The starting design is a helical minibinder of 64 residues, set against a bacterial dTDP-4-dehydrorhamnose 3,5-epimerase.

Target sequence: MKAERLAIPDVILVTPPRFSDNRGFFSETYNFDAMSEAGIKLPFVQDNQSLSRQKGVVRGLHCQLAPYEQGKLVRVTRGAIWDVAVDARTGSPTYGKWVAAELSAENWSQLWVPPGFLHGFVTLEEDTEVQYKCTSLYNKASERAVIWNSPELKIDWPISESEAVLSDKDKVAPHFSEAKGWF

Starting binder: SEQALIYAKHLARKAYQKAEGDPSSSLAERIELQRKVIEAAEKAGILGMLEAYKRVLEKLEAQQ

This is the structural model for those sequences.
């Protein structure tokens, strides 16, 4: 398995091998020992999947507060996304900084978004399927959101605001300044 | 160890669930479990959330 720490080294890009033959391919998309060796050491307790019909669908930025904080291991089984992690840990040397990676069915890469980070993505293709594993169960009371294009973050989204397709909830999320002390 | 942190967090979540109907319920238990979460994170070298865990402890202690 290939592993690379991004510019915020807590965020890890992993690419499991695929073994192809005349029927298609086989891949261990999650192996606990391989992930632990790469620095992904928390167990996962919930798996989520989304289908986004349109290109330019934005989901995020989201997190859950302690004690329900979530690490996420994100992959794409159909289509492609631009996946973003924002450091929301107060006192971190990278607080308010972000990293991103393209994840696709073609590149087979996965992104580890640790607890204490905001997570979001934009779809780069129609009919994009995203799967991700979470280290903590969903908890409604601890959910928090930041608007995807918060001016403080300066995220270089590969789409314009007019191209973005968001839920009503994500359209009205607060700015990143509201996230002080969340982590 | 990583297992010690996972278990301490599990117990802390259960103590929070007890407090849903009565915010003062389980306060002493939540404080003690939060100290264990901090200790286990330090011992495991899993430090990314350590300051956030300390702030949670401070908020709980302020409720005494």
């Amino acid at each position: 398995m290939k592993a690379e720490r991004l510019a915020i080294p807590d965020v890890i890009l992993v690419t499991p091998p695929r073994f192809s033959d005349n029927r298609g391919f086989f891949s261990e998309t999650y192996n606990f020992d391989a992930m632990s060796e790469a620095g992904i050491k928390l167990p996962f307790v919930q798996d989520n999947q989304s289908l986004s019909r349109q290109k330019g669908v934005v989901r995020g930025l989201h997190c859950q507060l302690a004690p329900y904080e979530q690490g996420k291991l994100v992959r794409v089984t159909r289509g492609a996304i631009w996946d973003v992690a924002v450091d929301a840990r107060t006192g971190s040397p990278t607080y308010g900084k972000w990293v991103a990676a393209e994840l696709s069915a073609e590149n087979w890469s996965q992104l580890w978004v640790p607890p204490g980070f905001l997570h979001g993505f934009v779809t780069l293709e129609e009919d994009t399927e995203v799967q991700y594993k979470c280290t903590s169960l969903y908890n409604k009371a601890s959910e928090r959101a930041v608007i995807w294009n918060s001016p403080e973050l300066k995220i270089d989204w590969p789409i314009s605001e007019s191209e973005a397709v968001l839920s009503d909830k994500d359209k009205v999320a607060p700015h990143f300044s509201e996230a002080k002390g969340w982590f | 160890s990583e297992q010690a942190l996972i278990y301490a967090k599990h117990l802390a979540r259960k103590a929070y669930q007890k407090a849903e109907g009565d915010p003062s319920s389980s306060l002493a238990e939540r404080i003690e479990l939060q100290r264990k979460v901090i200790e286990a994170a330090e011992k495991a070298g899993i430090l990314g959330m350590l300051e956030a865990y300390k702030r949670v402890l401070e908020k709980l202690e302020a409720q005494q």

The binder rests its first and third helices on a surface made mostly of loops. Helix 1 runs from the target's Lys41 and Pro43 to Pro67, while helix 3 covers Pro115 and Phe183, and both reach Glu69. Every structure and binding effect here comes from computation, not measurement. Each step alters the best design so far, called the incumbent, and is compared with it.

## Step 1: positions 13 and 53

What happens on changing arginine 13 to tyrosine and tyrosine 53 to threonine? The binder's Arg13 lies against the target's Pro67, and its Tyr53 hydrogen-bonds to Glu69.

Predicted affinity is far lower, and the model finds no reliable placement for the binder. Threonine is probably too short to reach Glu69, though either replacement could be responsible.

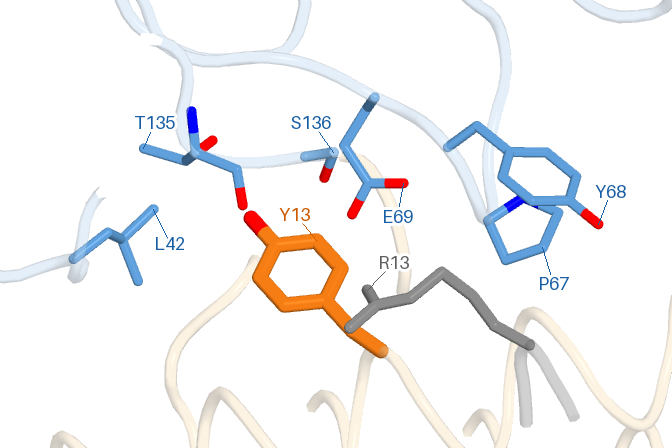
Arginine 13 to tyrosine near Pro67 and Glu69, with the old side chain in gray, the new one in orange and target residues in blue. The close-ups each come from a single predicted structure, whose polar contacts are dashed; the discussion ignores those that don't recur across predictions.

## Step 2: positions 2 and 49

How does the design take glutamate 2 to isoleucine with methionine 49 to serine? Glu2 forms a salt bridge with the target's Lys41, and Met49 nestles among Glu69, Pro115 and Phe183.

The modelled interaction gets much weaker, with no dependable pose. Isoleucine cannot pair with a charge, and little serine likely leaves a gap where methionine fits.

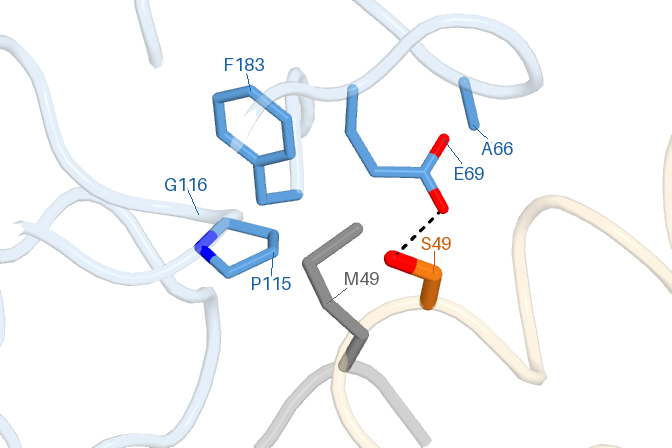
Methionine 49 to serine beside the target's Glu69, Pro115 and Phe183.

## Step 3: positions 49 and 55

What about methionine 49 to histidine and arginine 55 to tryptophan? Near Met49's niche, Arg55 touches the target's Thr90 and hydrogen-bonds to the backbone of Phe183.

By the model, this variant is far less likely to bind, and its position is uncertain. Both replacements put rigid rings in place of flexible chains, which may fit this patch poorly.

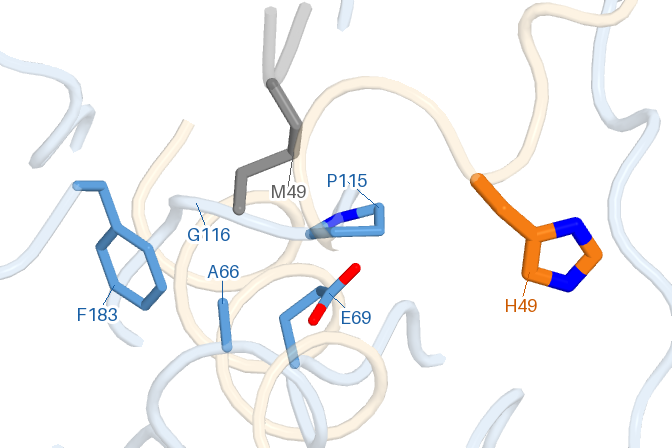
Methionine 49 to histidine, with the target's Glu69, Pro115 and Phe183.

## Step 4: positions 6 and 13

Where do isoleucine 6 to lysine and arginine 13 to valine lead? These binder residues lean on the target's Pro43 and Pro67, respectively.

The pair is expected to reduce affinity sharply, and no convincing complex emerges. Lysine may bring an unwelcome positive charge near the target's Lys41, while valine lacks arginine's reach.

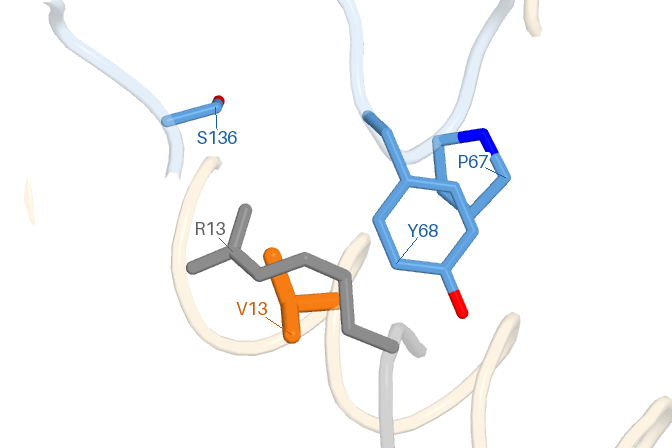
Arginine 13 to valine near the target's Pro67, Tyr68 and Ser136.

## Step 5: positions 2 and 16

What comes of glutamate 2 to leucine and tyrosine 16 to arginine? Glu2 pairs with the target's Lys41, and Tyr16 sits against Pro67.

Predicted affinity drops steeply, leaving the pose unresolved. Aromatic rings pack well on proline, so losing that ring could matter as much as losing the salt bridge.

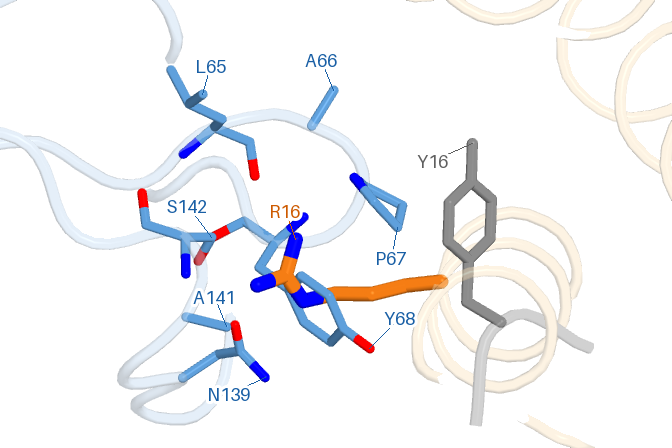
Tyrosine 16 to arginine by the target's Ala66, Pro67 and Tyr68.

## Step 6: positions 17 and 52

How do glutamine 17 to arginine and alanine 52 to valine fare? Gln17 only grazes the target's Tyr68, whereas Ala52 lies against Phe183.

Binding becomes much less likely in the model, which cannot settle on an arrangement. Valine may crowd Phe183, but the new charge at position 17 is also a suspect. The starting design is still the incumbent.

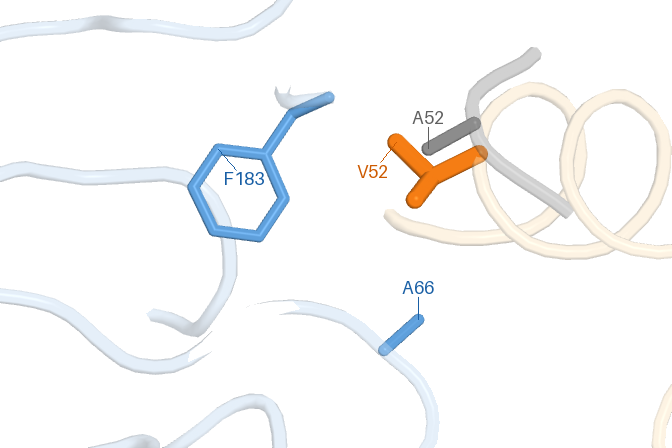
Alanine 52 to valine next to the target's Ala66 and Phe183.

## Step 7: positions 17 and 34

What follows from glutamine 17 to methionine and glutamine 34 to methionine? Gln17 just brushes the target's Tyr68, and Gln34, on helix 2, has no lasting contact with the target.

The modelled interaction gets much stronger, and both replacements are carried forward in a new incumbent. Met17 packs against Tyr68 and Met34 against Pro67. Flexible, nonpolar chains plausibly cover these rings better than polar amides do, though neither replacement is tested alone.

Other contacts shift too. The binder's Gln3 meets Phe32, and Ile6 moves from Pro43 to Lys41 and Leu42, while Arg13 stops packing on Pro67 and Arg55 on Thr90.

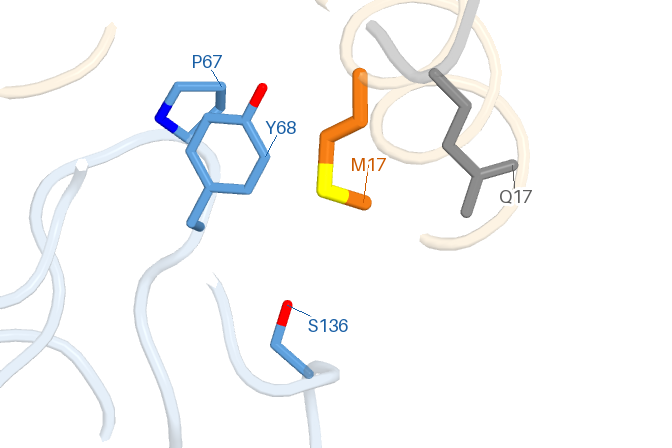
Glutamine 17 to methionine beside the target's Pro67 and Tyr68.

## Step 8: positions 2 and 20

What do glutamate 2 to tyrosine and glutamate 20 to isoleucine do? Glu2 holds its salt bridge to the target's Lys41, and in the incumbent Glu20 both touches and hydrogen-bonds to Tyr68.

A large fall in predicted affinity follows, with no trustworthy pose. Giving up a polar pairing at each end of helix 1 is a plausible cause.

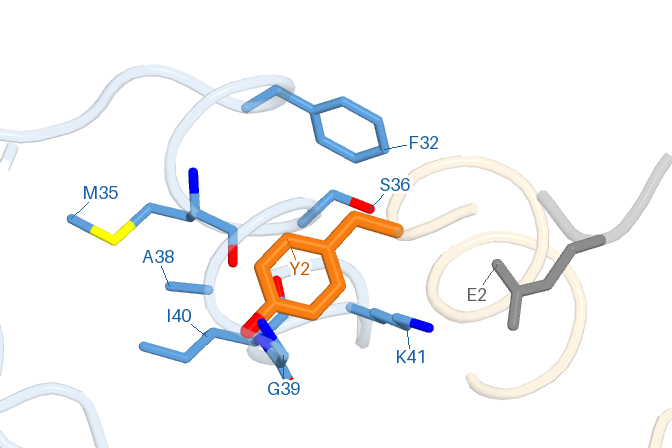
Glutamate 2 to tyrosine near the target's Phe32, Ser36 and Lys41.

## Step 9: positions 6 and 17

How does the binder respond to isoleucine 6 to proline and methionine 17 to tyrosine? Ile6 rests on the target's Lys41 and Leu42, and Met17 on Tyr68.

It is far less likely to bind, by the model, and cannot be placed with confidence. Proline lacks the backbone hydrogen a helix needs and may distort helix 1. Tyrosine's bulk could also contribute.

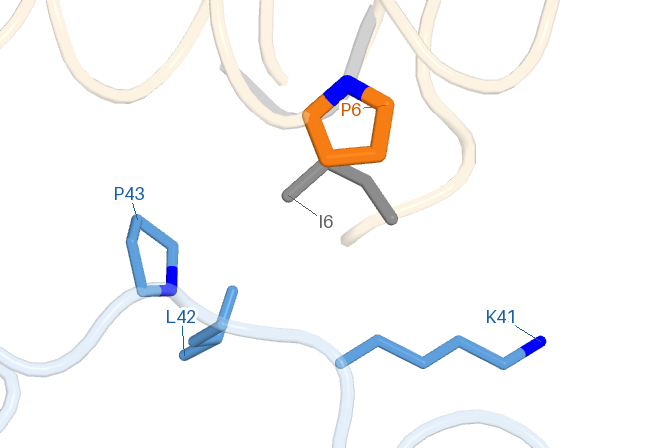
Isoleucine 6 to proline alongside the target's Lys41, Leu42 and Pro43.

## Step 10: positions 16 and 17

What is the effect of tyrosine 16 to phenylalanine and methionine 17 to isoleucine? The old residues cover the target's Pro67 and Tyr68, respectively.

Predicted affinity is essentially unchanged, so the incumbent stays. Phe16 keeps the Pro67 contact, suggesting that the hydroxyl is dispensable, and Ile17 touches both target rings. The binder's Arg13 regains Pro67 and switches a backbone hydrogen bond from Glu69 to Thr135, while Glu20 and Met34 lose their packing. Gains and losses seem to cancel.

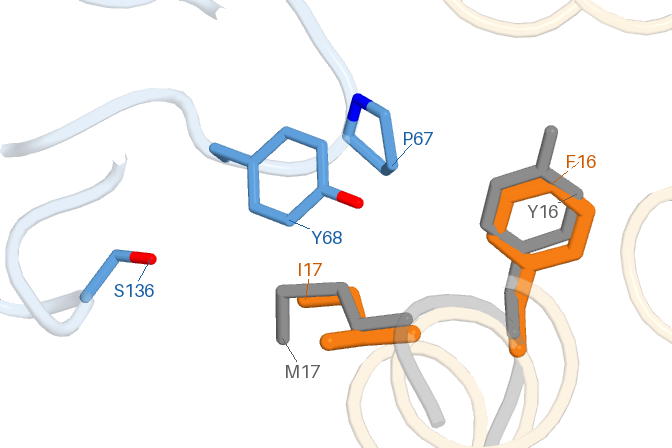
Tyrosine 16 to phenylalanine and methionine 17 to isoleucine, by the target's Pro67 and Tyr68.

## Step 11: positions 17 and 51

What results from methionine 17 to valine and glutamate 51 to arginine? Met17 lies on the target's Tyr68, and Glu51 hardly reaches Gly91.

The modelled interaction gets weaker. Yet Val17 still touches Tyr68, and Arg51 packs against Gly91 and hydrogen-bonds to the Thr90 backbone. The binder's Arg13 rearranges as in the previous step. Valine may cover Tyr68 less fully, but the contacts offer no clear explanation.

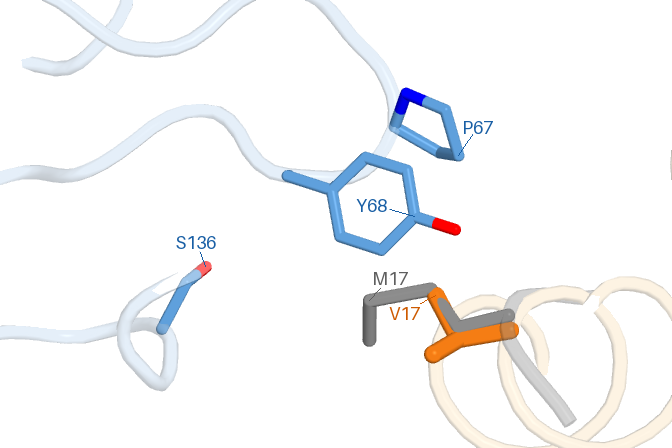
Methionine 17 to valine near the target's Pro67 and Tyr68.

## Step 12: positions 17 and 49

And methionine 17 to leucine with methionine 49 to histidine? Met17 contacts the target's Tyr68, while Met49 sits among Ala66, Glu69, Pro115 and Phe183.

These replacements are expected to reduce affinity greatly, and the pose becomes unreliable. Leucine is the milder change, and every variant lacking Met49 has fared badly, so suspicion falls on the polar histidine, without proof.

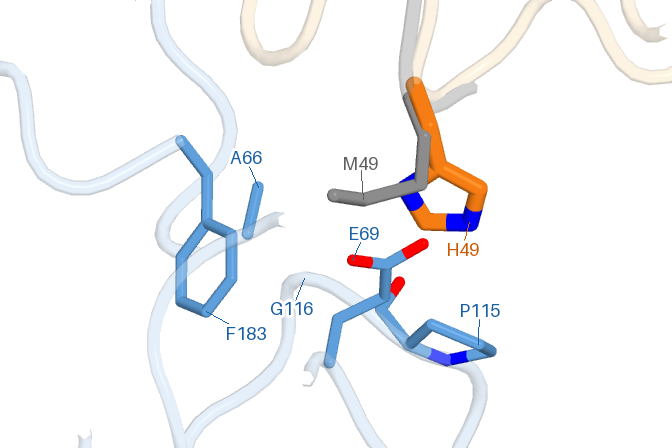
Methionine 49 to histidine amid the target's Ala66, Glu69, Pro115 and Phe183.

## Step 13: positions 20 and 51

How does glutamate 20 to phenylalanine play out with glutamate 51 to threonine? Glu20 hydrogen-bonds to the target's Tyr68, and Glu51 only skims Gly91.

Predicted affinity is much lower, with no credible placement. Like isoleucine earlier, phenylalanine cannot keep the hydrogen bond to Tyr68, which is the likelier cause.

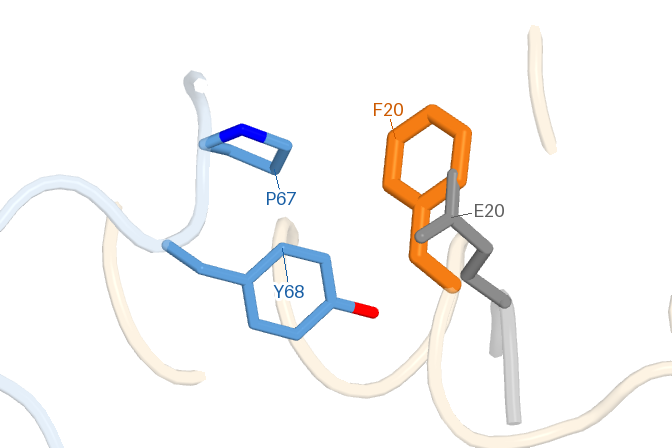
Glutamate 20 to phenylalanine beside the target's Pro67 and Tyr68.

## Step 14: positions 9 and 51

What happens with lysine 9 to histidine and glutamate 51 to proline? Lys9, initially salt-bridged to the target's Glu69, scarcely touches it in the incumbent, and Glu51 is just as marginal at Gly91.

The design is more likely to bind, by the model, and becomes the incumbent with both replacements. Neither new residue makes a steady target contact, so the contacts do not explain the gain. An effect on the binder's own shape is possible.

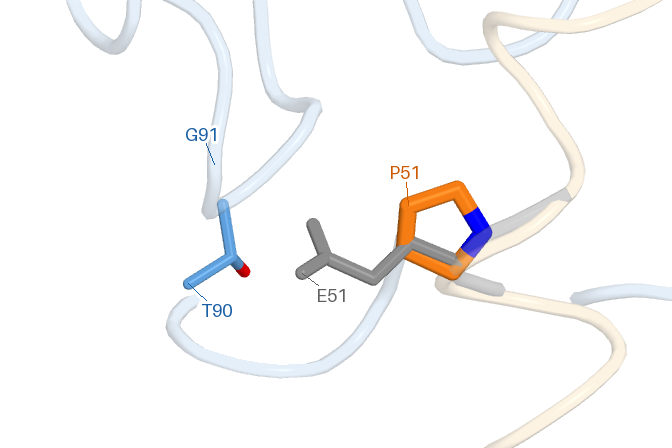
Glutamate 51 to proline near the target's Thr90 and Gly91.

## Step 15: positions 2 and 48

What do glutamate 2 to aspartate and glycine 48 to aspartate bring? Glu2 is paired with the target's Lys41, and Gly48 makes only glancing contact with Arg89.

The modelled interaction holds about level, and the incumbent stands. The shorter Asp2 hardly reaches Lys41. Asp48 packs against Arg89 and forms a salt bridge with it, but also approaches the target's like-charged Asp10. One salt bridge appears to be traded for another.

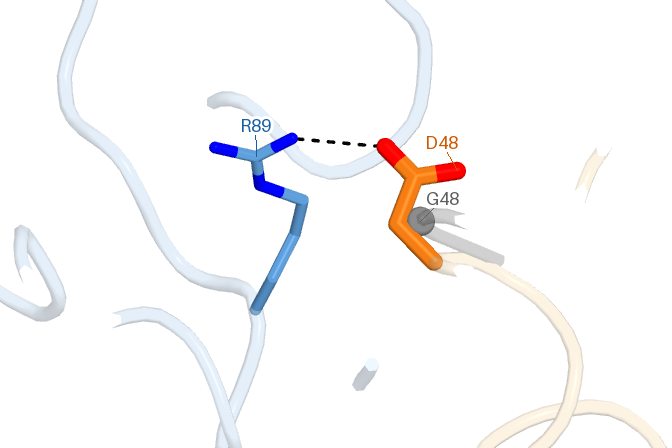
Glycine 48 to aspartate next to the target's Arg89.

## What this target wants

The best design overall comes from step 14. It carries His9, Met17, Met34 and Pro51, and has a confidently modelled interface and far higher predicted affinity than the start.

Final binder: SEQALIYAHHLARKAYMKAEGDPSSSLAERIELMRKVIEAAEKAGILGMLPAYKRVLEKLEAQQ

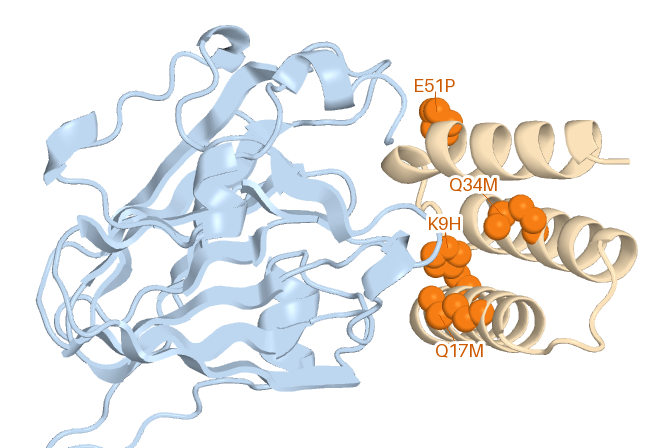
The final complex, with the target in pale blue, the binder in pale orange and side chains that differ from the start as orange spheres.

Since replacements come in pairs, lessons about single positions are inferences. Above all, the predictions favor nonpolar cover for the target's Pro67 and Tyr68: an aromatic ring at binder position 16 and methionines at 17 and 34, with isoleucine at 17 tolerated alongside Phe16. They also favor flexible Met49 against Pro115 and Phe183, small Ala52 beside Phe183, and nonpolar Ile6 against Lys41 and Leu42.

Polar groups with enough reach complete the interface. The binder's Arg13 and Tyr53 bond to Glu69, Glu20 to Tyr68, Arg55 to the backbone of Gly181 and Phe183, and Glu2 to Lys41.

The predictions argue against uncharged residues at positions 2 and 20, serine or histidine at 49, and proline or lysine at 6. Proline is accepted at position 51, where it makes no steady target contact, while extra contacts in that area bring no net predicted gain in the pairs tried.